The starting design is a 126-residue nanobody modelled against the sulfur carrier subunit of molybdopterin synthase from Glomeromycetes. All structures and binding effects described here come from a structure prediction model, not from laboratory tests.

Target sequence: MSKEFTVLYFASARDATNVQSEKISLPPQSTSISLENLTILLKRRHEKLAPILENSLYAINMEYVENDDQTILVKEGDEVAVIPPVSGG

Starting nanobody: QVQLQESGGGLVQAGGSLRLSCAASGNTFGLDLMGWYRQAPGKERELVASIFLMEITNYADSVKGRFTISRDNAKNTVYLQMNSLKPEDTAVYYCAALKSRGITSLELREDDVTYWGQGTQVTVSS

Here is the predicted structure of the unmutated complex.
Amino acid sequence: MSKEFTVLYFASARDATNVQSEKISLPPQSTSISLENLTILLKRRHEKLAPILENSLYAINMEYVENDDQTILVKEGDEVAVIPPVSGG
Amino acid sequence: QVQLQESGGGLVQAGGSLRLSCAASGNTFGLDLMGWYRQAPGKERELVASIFLMEITNYADSVKGRFTISRDNAKNTVYLQMNSLKPEDTAVYYCAALKSRGITSLELREDDVTYWGQGTQVTVSS
């Protein structure tokens, strides 16, 4: 029984990972992963993403994560968007 | 290269406890998903427990409530505390690990494991 959430990559984050999205499975006994641990995973999974992610915002299910709150939990079925800053402005 | 070194195995009477350790050395950056497999004579190798970083754990149903996996990231060492041991826990226990680059599941799936220890024998007498 697989519990999955999806990571979506926009703009330079998509370029850094070469994918628009990826799914990550949680173990059966786990209900969530913190943004802190997810950030560690993503940086180590995608070498080129690390510097981009440091300046990016997260949105979970289309709602921005305020104040870079790394304690927020990502659950099965969630969509976590990595949204780099937009220059020009 | 990553090397995994197990310790703590041995002979113990039923109801007893053992603590296994697995120290990782070498190029350990990103070695974030670690755990334990075991193989009893005549049986297929099975997952016992896994841990991602220090928090996300997974256990086989047969060991839930008796075994606890933990990790010291500073030492790149994973531990398996085995309590209330039963004769059916008798097996060779293997440390297993996977770098974050290879993770598609936070379960430690056998066919995704890239680093294996040599194994340590645990024998539980009745």

Numbering runs sequentially along each chain, without an antibody scheme. The nanobody covers a strand, a loop and a helical patch of the target. In CDR3, Thr104 and Leu106 pair backbone to backbone with the target strand at Ser25, while Ser100, Arg101 and Ile103 make backbone hydrogen bonds to the target's helical Arg45. CDR2 spans the target loop around Pro27 and Gln29, with Phe52 and Leu53 reaching the helix. In CDR1, Asp32 forms a salt bridge with target Arg44.

Each variant changes the best nanobody so far, called the template, and is compared with it.

What do Asn58→Leu in CDR2 and Arg101→Ala in CDR3 do together?

Result: The variant ranks worse. Leucine lies against target Pro27, Pro28 and Gln29 but cannot make asparagine's hydrogen bond to Gln29. Ala101 keeps the backbone bond to target Arg45, while neighbouring Ser100 loses its own. Either loss could contribute.

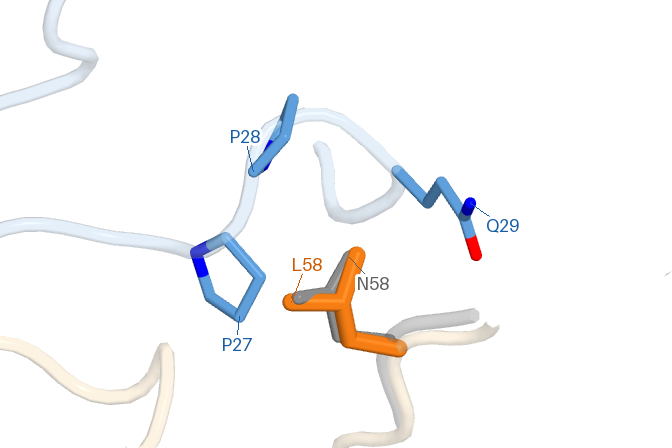
Asn58→Leu beside target Pro27, Pro28 and Gln29, with the old side chain gray, the new one orange and target residues blue. These views use one predicted model apiece and draw its polar contacts as dashes; a bond that most other predictions lack is treated as absent in the text.

How does Asn58→Leu fare alongside Ile56→Leu in CDR2 and Ser105→Tyr in CDR3?

Result: It underperforms badly in silico, and the model cannot place the nanobody reliably. In the template, Ile56 rests on target Pro27 and Ile33, Asn58 bonds to Gln29, and Ser105 grazes Ser25. Without a trustworthy structure, no single change can be blamed.

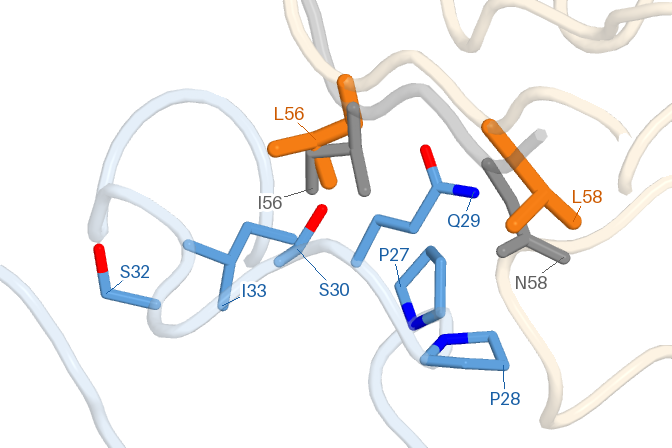
Ile56→Leu and Asn58→Leu near target Pro27, Gln29 and Ile33.

What about Ile103→Gln with Ser105→Gly, both in CDR3?

Result: The pair is far inferior by the score, with no dependable binding geometry. Ile103 normally leans on target Leu41, a greasy contact that polar glutamine may suit poorly. Glycine could also loosen the segment that pairs with the target strand.

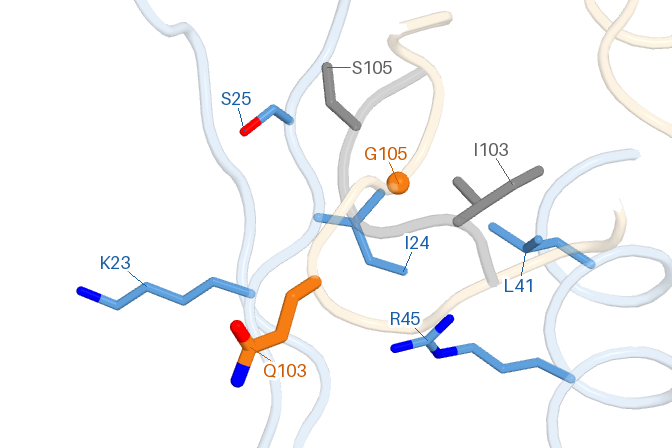
Ile103→Gln and Ser105→Gly laid onto the template's pose, near target Ser25, Leu41 and Arg45.

What does Ser105→Tyr do alone?

Result: It ranks far worse, and the placement is uncertain. The serine only brushes target Ser25, but it sits between the two nanobody residues that pair with that strand. This version of CDR3 may struggle to accommodate a large ring there.

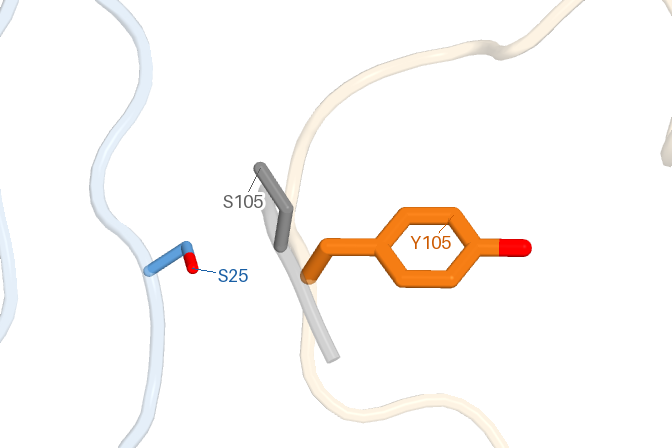
Ser105→Tyr next to target Ser25.

And if Ser105→Tyr comes with Arg101→Ala and Gly102→Asp?

Result: The variant ranks about level with the template, which stays. Tyr105 now settles against target Ser25, Leu106 gains target Ile24, and Glu107 lets go of target Pro28. Ala101 retains its backbone bond to target Arg45, which Asp102 only skims. One or both companion changes apparently make the tyrosine tolerable.

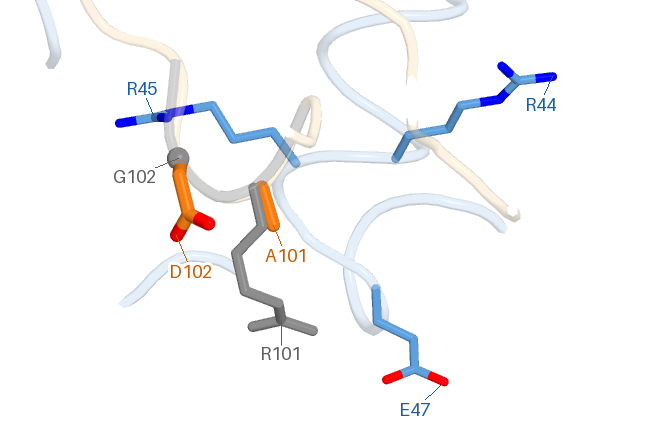
Arg101→Ala and Gly102→Asp near target Arg44, Arg45 and Glu47.

What is the effect of Gly102→Asp by itself?

Result: It outperforms the template in silico and replaces it. Both glycine and aspartate make only marginal contact with target Arg45, so the contacts do not explain the gain. Aspartate might restrict the loop's flexibility, or its negative charge might complement the nearby target arginines.

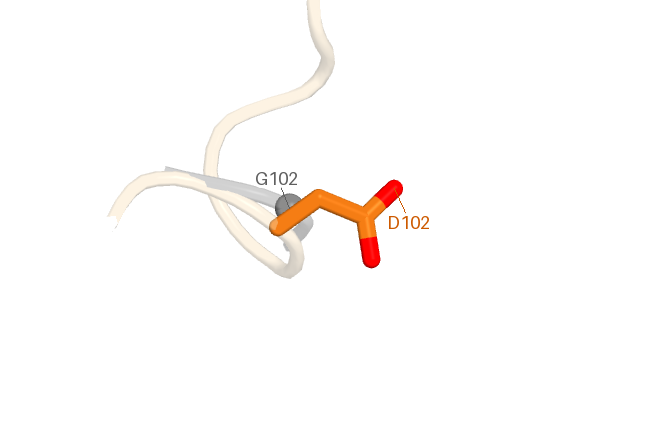
Gly102→Asp, with no target residue close enough to be drawn.

How do Phe52→His and Tyr59→Leu in CDR2 combine with Leu106→Val in CDR3?

Result: The combination ranks far worse and yields no credible complex. In the template, Phe52 covers target Leu41, Tyr59 makes a backbone bond to Gln29, and Leu106 touches Pro27 while pairing with Ser25. Histidine is more polar and valine shorter, so hydrophobic contact may suffer, though the effects cannot be separated.

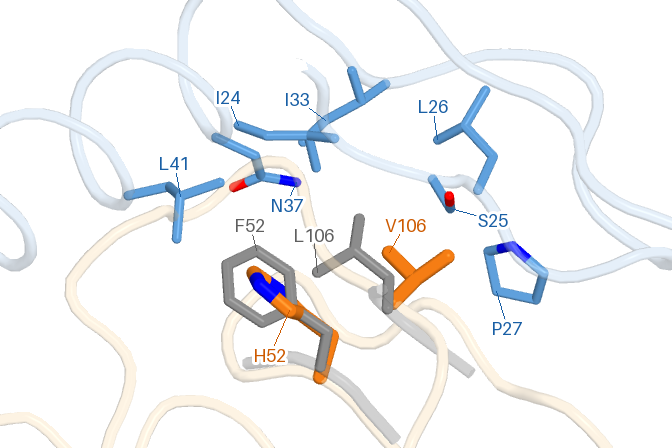
Leu106→Val and Phe52→His laid onto the template's pose, near target Ser25, Pro27 and Leu41.

What happens with Phe52→Glu alone?

Result: This variant is far inferior by the score, and the model is unsure where it sits. A charged carboxylate replaces the ring that covered target Leu41. Together with the histidine variant, this suggests that the position needs a nonpolar side chain.

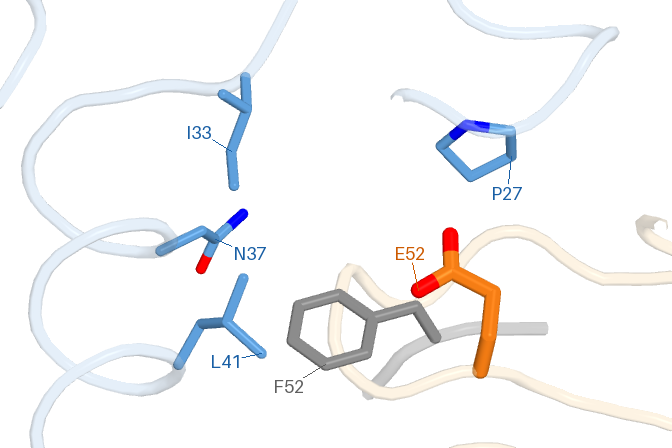
Phe52→Glu among target Pro27, Ile33, Asn37 and Leu41.

How does Glu107→Gly in CDR3 compare?

Result: The score is essentially unchanged, so the template stays. Glutamate lies along target Pro27 and Pro28, whereas glycine keeps only a faint touch on Pro27. Those contacts seem dispensable, perhaps because prolines offer a charged side chain little.

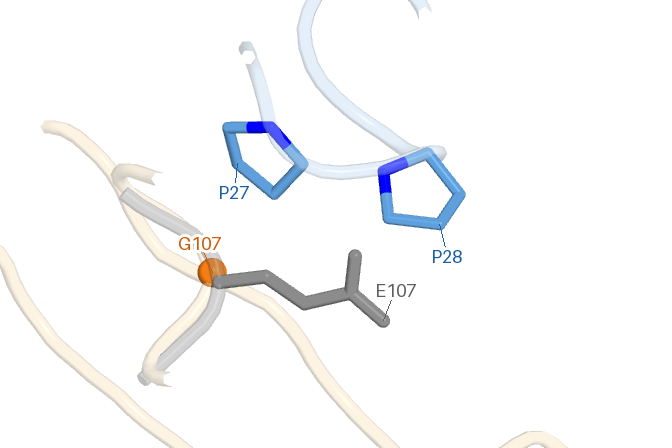
Glu107→Gly beside target Pro27 and Pro28.

What comes of Asp32→Pro in CDR1?

Result: It underperforms in silico. Proline hardly reaches target Arg44, and the salt bridge disappears. Ser100 also loses its backbone bond to target Arg45, although Arg101 picks one up. The missing charge pair is a plausible cause.

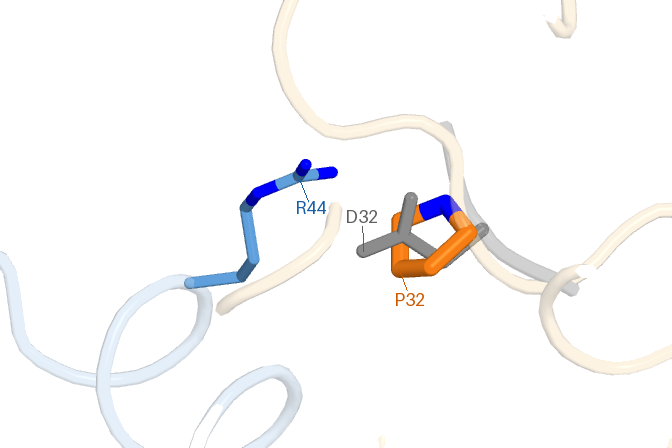
Asp32→Pro next to target Arg44.

Where do Leu53→Glu, Asn58→Leu and Leu106→Asn leave the design?

Result: It ranks far worse, with no reliable docked arrangement. The template's Leu53 nestles against target Asn37 and Ile40, and its Leu106 against Pro27. Making both polar probably weakens those contacts, while leucine at 58 again removes a hydrogen-bonding group. The individual costs are unknown.

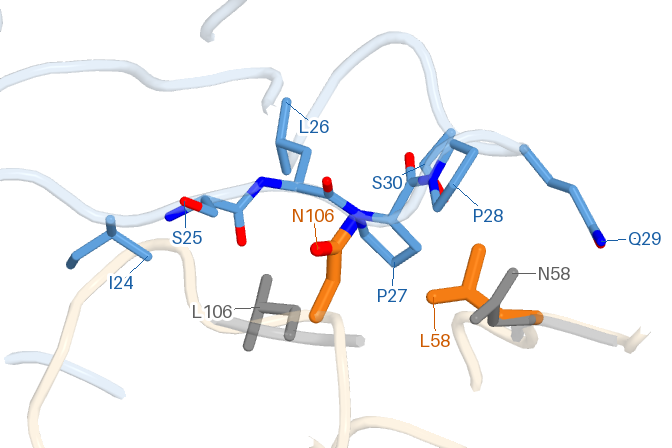
Leu106→Asn and Asn58→Leu laid onto the template's pose, near target Ser25, Pro27 and Gln29.

What about Asp102→His, Ser105→Gln and Leu106→Val, all in CDR3?

Result: The trio underperforms by a wide margin in silico, and its position on the target is unresolved. It gives up the helpful aspartate near target Arg45 and alters two residues along the target strand at Ser25. Both variants with Val106 fare badly, but neither isolates it.

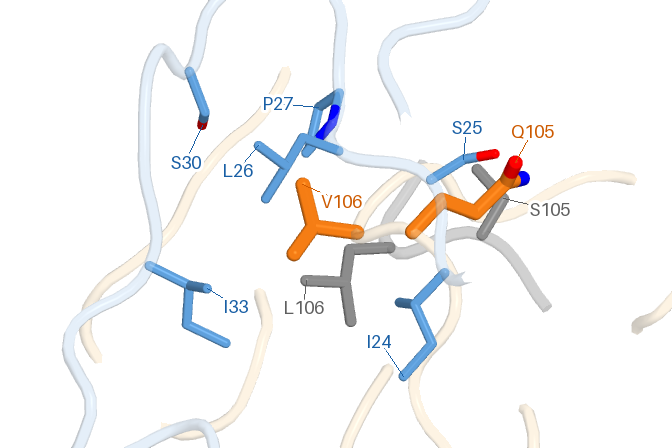
Leu106→Val and Ser105→Gln laid onto the template's pose, near target Ile24, Ser25 and Pro27.

How does the template respond to Phe29→Tyr in CDR1, together with Ile56→Leu and Ser105→Tyr?

Result: The variant is superior by the score and becomes the template. Nanobody Tyr29 presses against target Arg44, which phenylalanine only brushed. Leu56 preserves the contacts with target Pro27 and Ile33, Tyr105 rests on Ser25, and Leu106 gains Ile24 and Leu26.

The broader contact plausibly helps, though no one change can take the credit. Both variants that accommodate Tyr105 also carry Asp102, hinting that the ring depends on it.

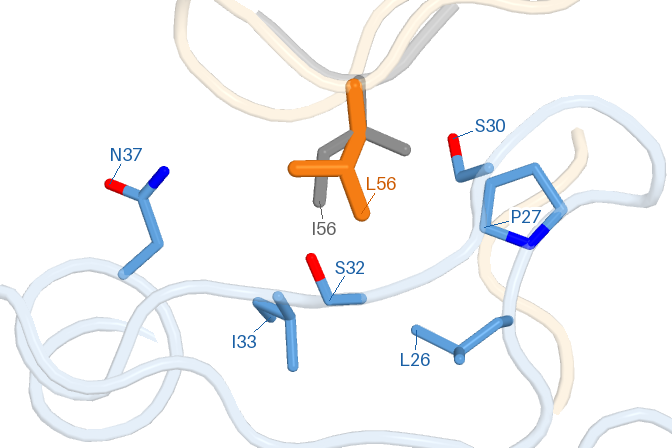
Ile56→Leu near target Pro27, Ser30 and Ile33.

What does Asp32→Glu do in CDR1?

Result: It ranks far worse, and the model no longer settles on a convincing complex. Glutamate keeps the charge but adds a carbon to the side chain. The salt bridge to target Arg44 therefore seems to depend on aspartate's length as well as its charge.

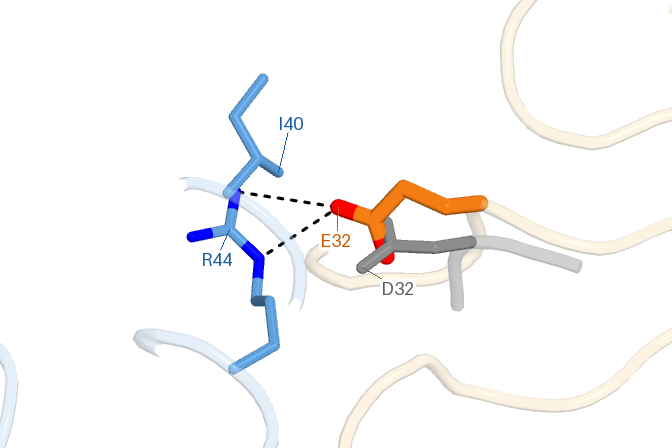
Asp32→Glu near target Ile40 and Arg44.

What if Glu55→Ser in CDR2 accompanies Glu107→Gly?

Result: The pair outperforms the template in silico and is carried forward. Serine gives up the hydrogen bond to target Asn37, and glycine loses most contact with the target prolines. Meanwhile Leu56 reaches target Ser30, and Tyr105 takes over target Leu26 and Pro27 from Leu106.

Smaller side chains may let the loops settle differently. Gly107 was neutral on an earlier template, but Ser55 is never tested alone, so the source of the gain remains open.

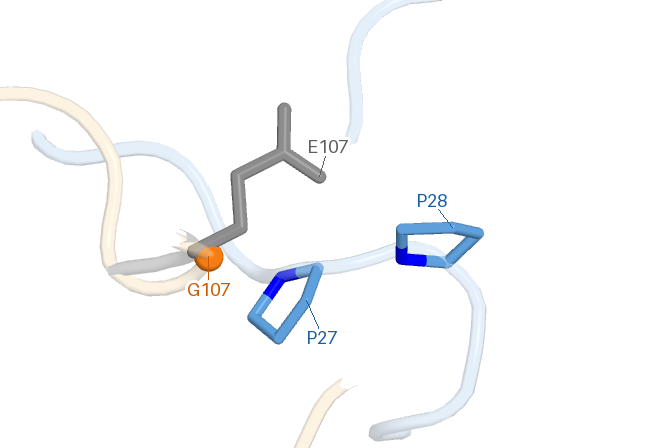
Glu107→Gly alongside target Pro27 and Pro28.

How do Asn58→Asp in CDR2 and Leu106→Met in CDR3 perform?

Result: They are far inferior by the score. Asp58 restores a hydrogen bond to target Gln29 that this template lacks. Met106 keeps target Ile24 and the Ser25 pairing, and adds Leu26 and Leu41. However, nanobody Tyr29 loses target Arg44, and Leu53 loses target Asn37. The local gains may come at the expense of the fit against the helix.

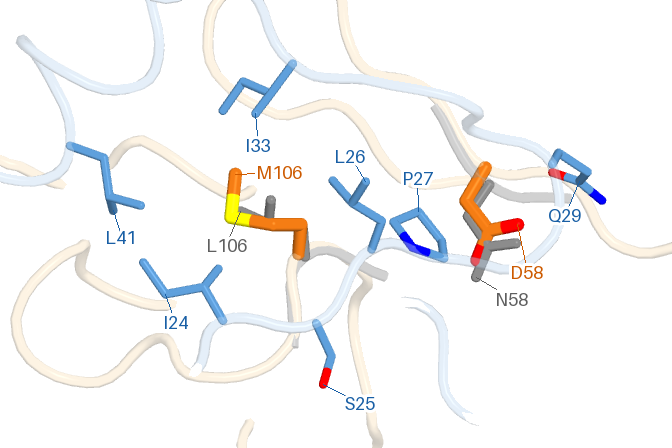
Leu106→Met and Asn58→Asp near target Ile24, Leu26, Gln29 and Leu41.

What is the effect of Arg101→Asn in CDR3?

Result: It ranks far worse. Asn101 only skirts target Arg44 and Arg45, and the backbone bonds to Arg45 vanish at both 100 and 101. Alanine kept the bond at 101 in earlier variants, so asparagine may be altering the loop's shape rather than simply removing a charge.

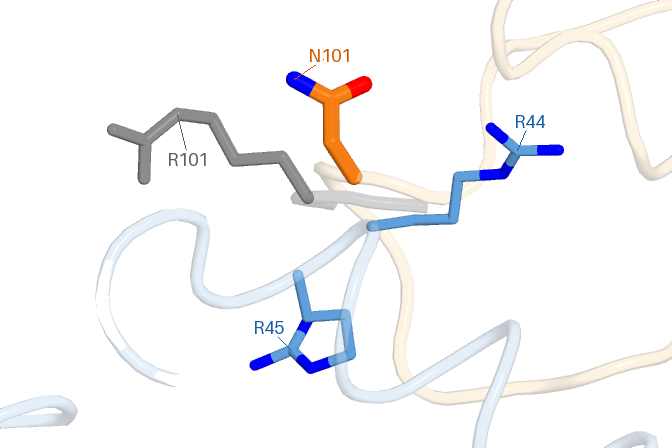
Arg101→Asn near target Arg44 and Arg45.

The best design overall carries Phe29→Tyr, Glu55→Ser, Ile56→Leu, Gly102→Asp, Ser105→Tyr and Glu107→Gly. It ranks far better than the start, and its predicted interface is confident.

Final nanobody: QVQLQESGGGLVQAGGSLRLSCAASGNTYGLDLMGWYRQAPGKERELVASIFLMSLTNYADSVKGRFTISRDNAKNTVYLQMNSLKPEDTAVYYCAALKSRDITYLGLREDDVTYWGQGTQVTVSS

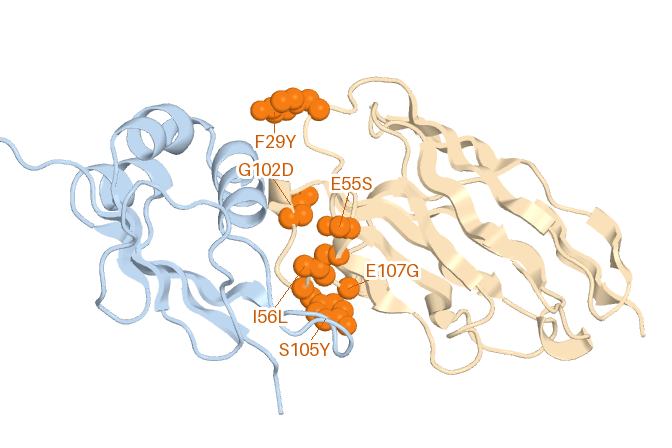
The whole final complex, with the target pale blue, the nanobody pale orange and the side chains that differ from the start as orange spheres.

For this target, the predictions favor a binder that holds the helix and the strand at once. Target Arg44 is best met by aspartate at nanobody position 32, with Tyr29 alongside. Target Arg45 takes backbone bonds from Ser100, Arg101 and Ile103, and every variant seen to lose the Ser100 bond ranks worse. Aspartate is preferred to glycine at 102, while Thr104 and Leu106 maintain the pairing with target Ser25.

Between these anchors, the predictions favor nonpolar side chains: Phe52 and Ile103 at target Leu41, Leu53 at Ile40, Leu56 at Pro27 and Ile33, and Leu106 at Ile24. Tyr105 can cover target Ser25 through Pro27, but is tolerated only in variants with Asp102. At the target loop, Asn58 stays by Pro27, and Tyr59 and framework Lys64 meet Gln29. Small residues suffice at 55 and 107.

The clearest changes to avoid are glutamate at 52, glutamate or proline at 32, and asparagine at 101. Polar residues at 53, 103 and 106, and replacements for Asn58, also look unfavorable, though they are tested only in combinations.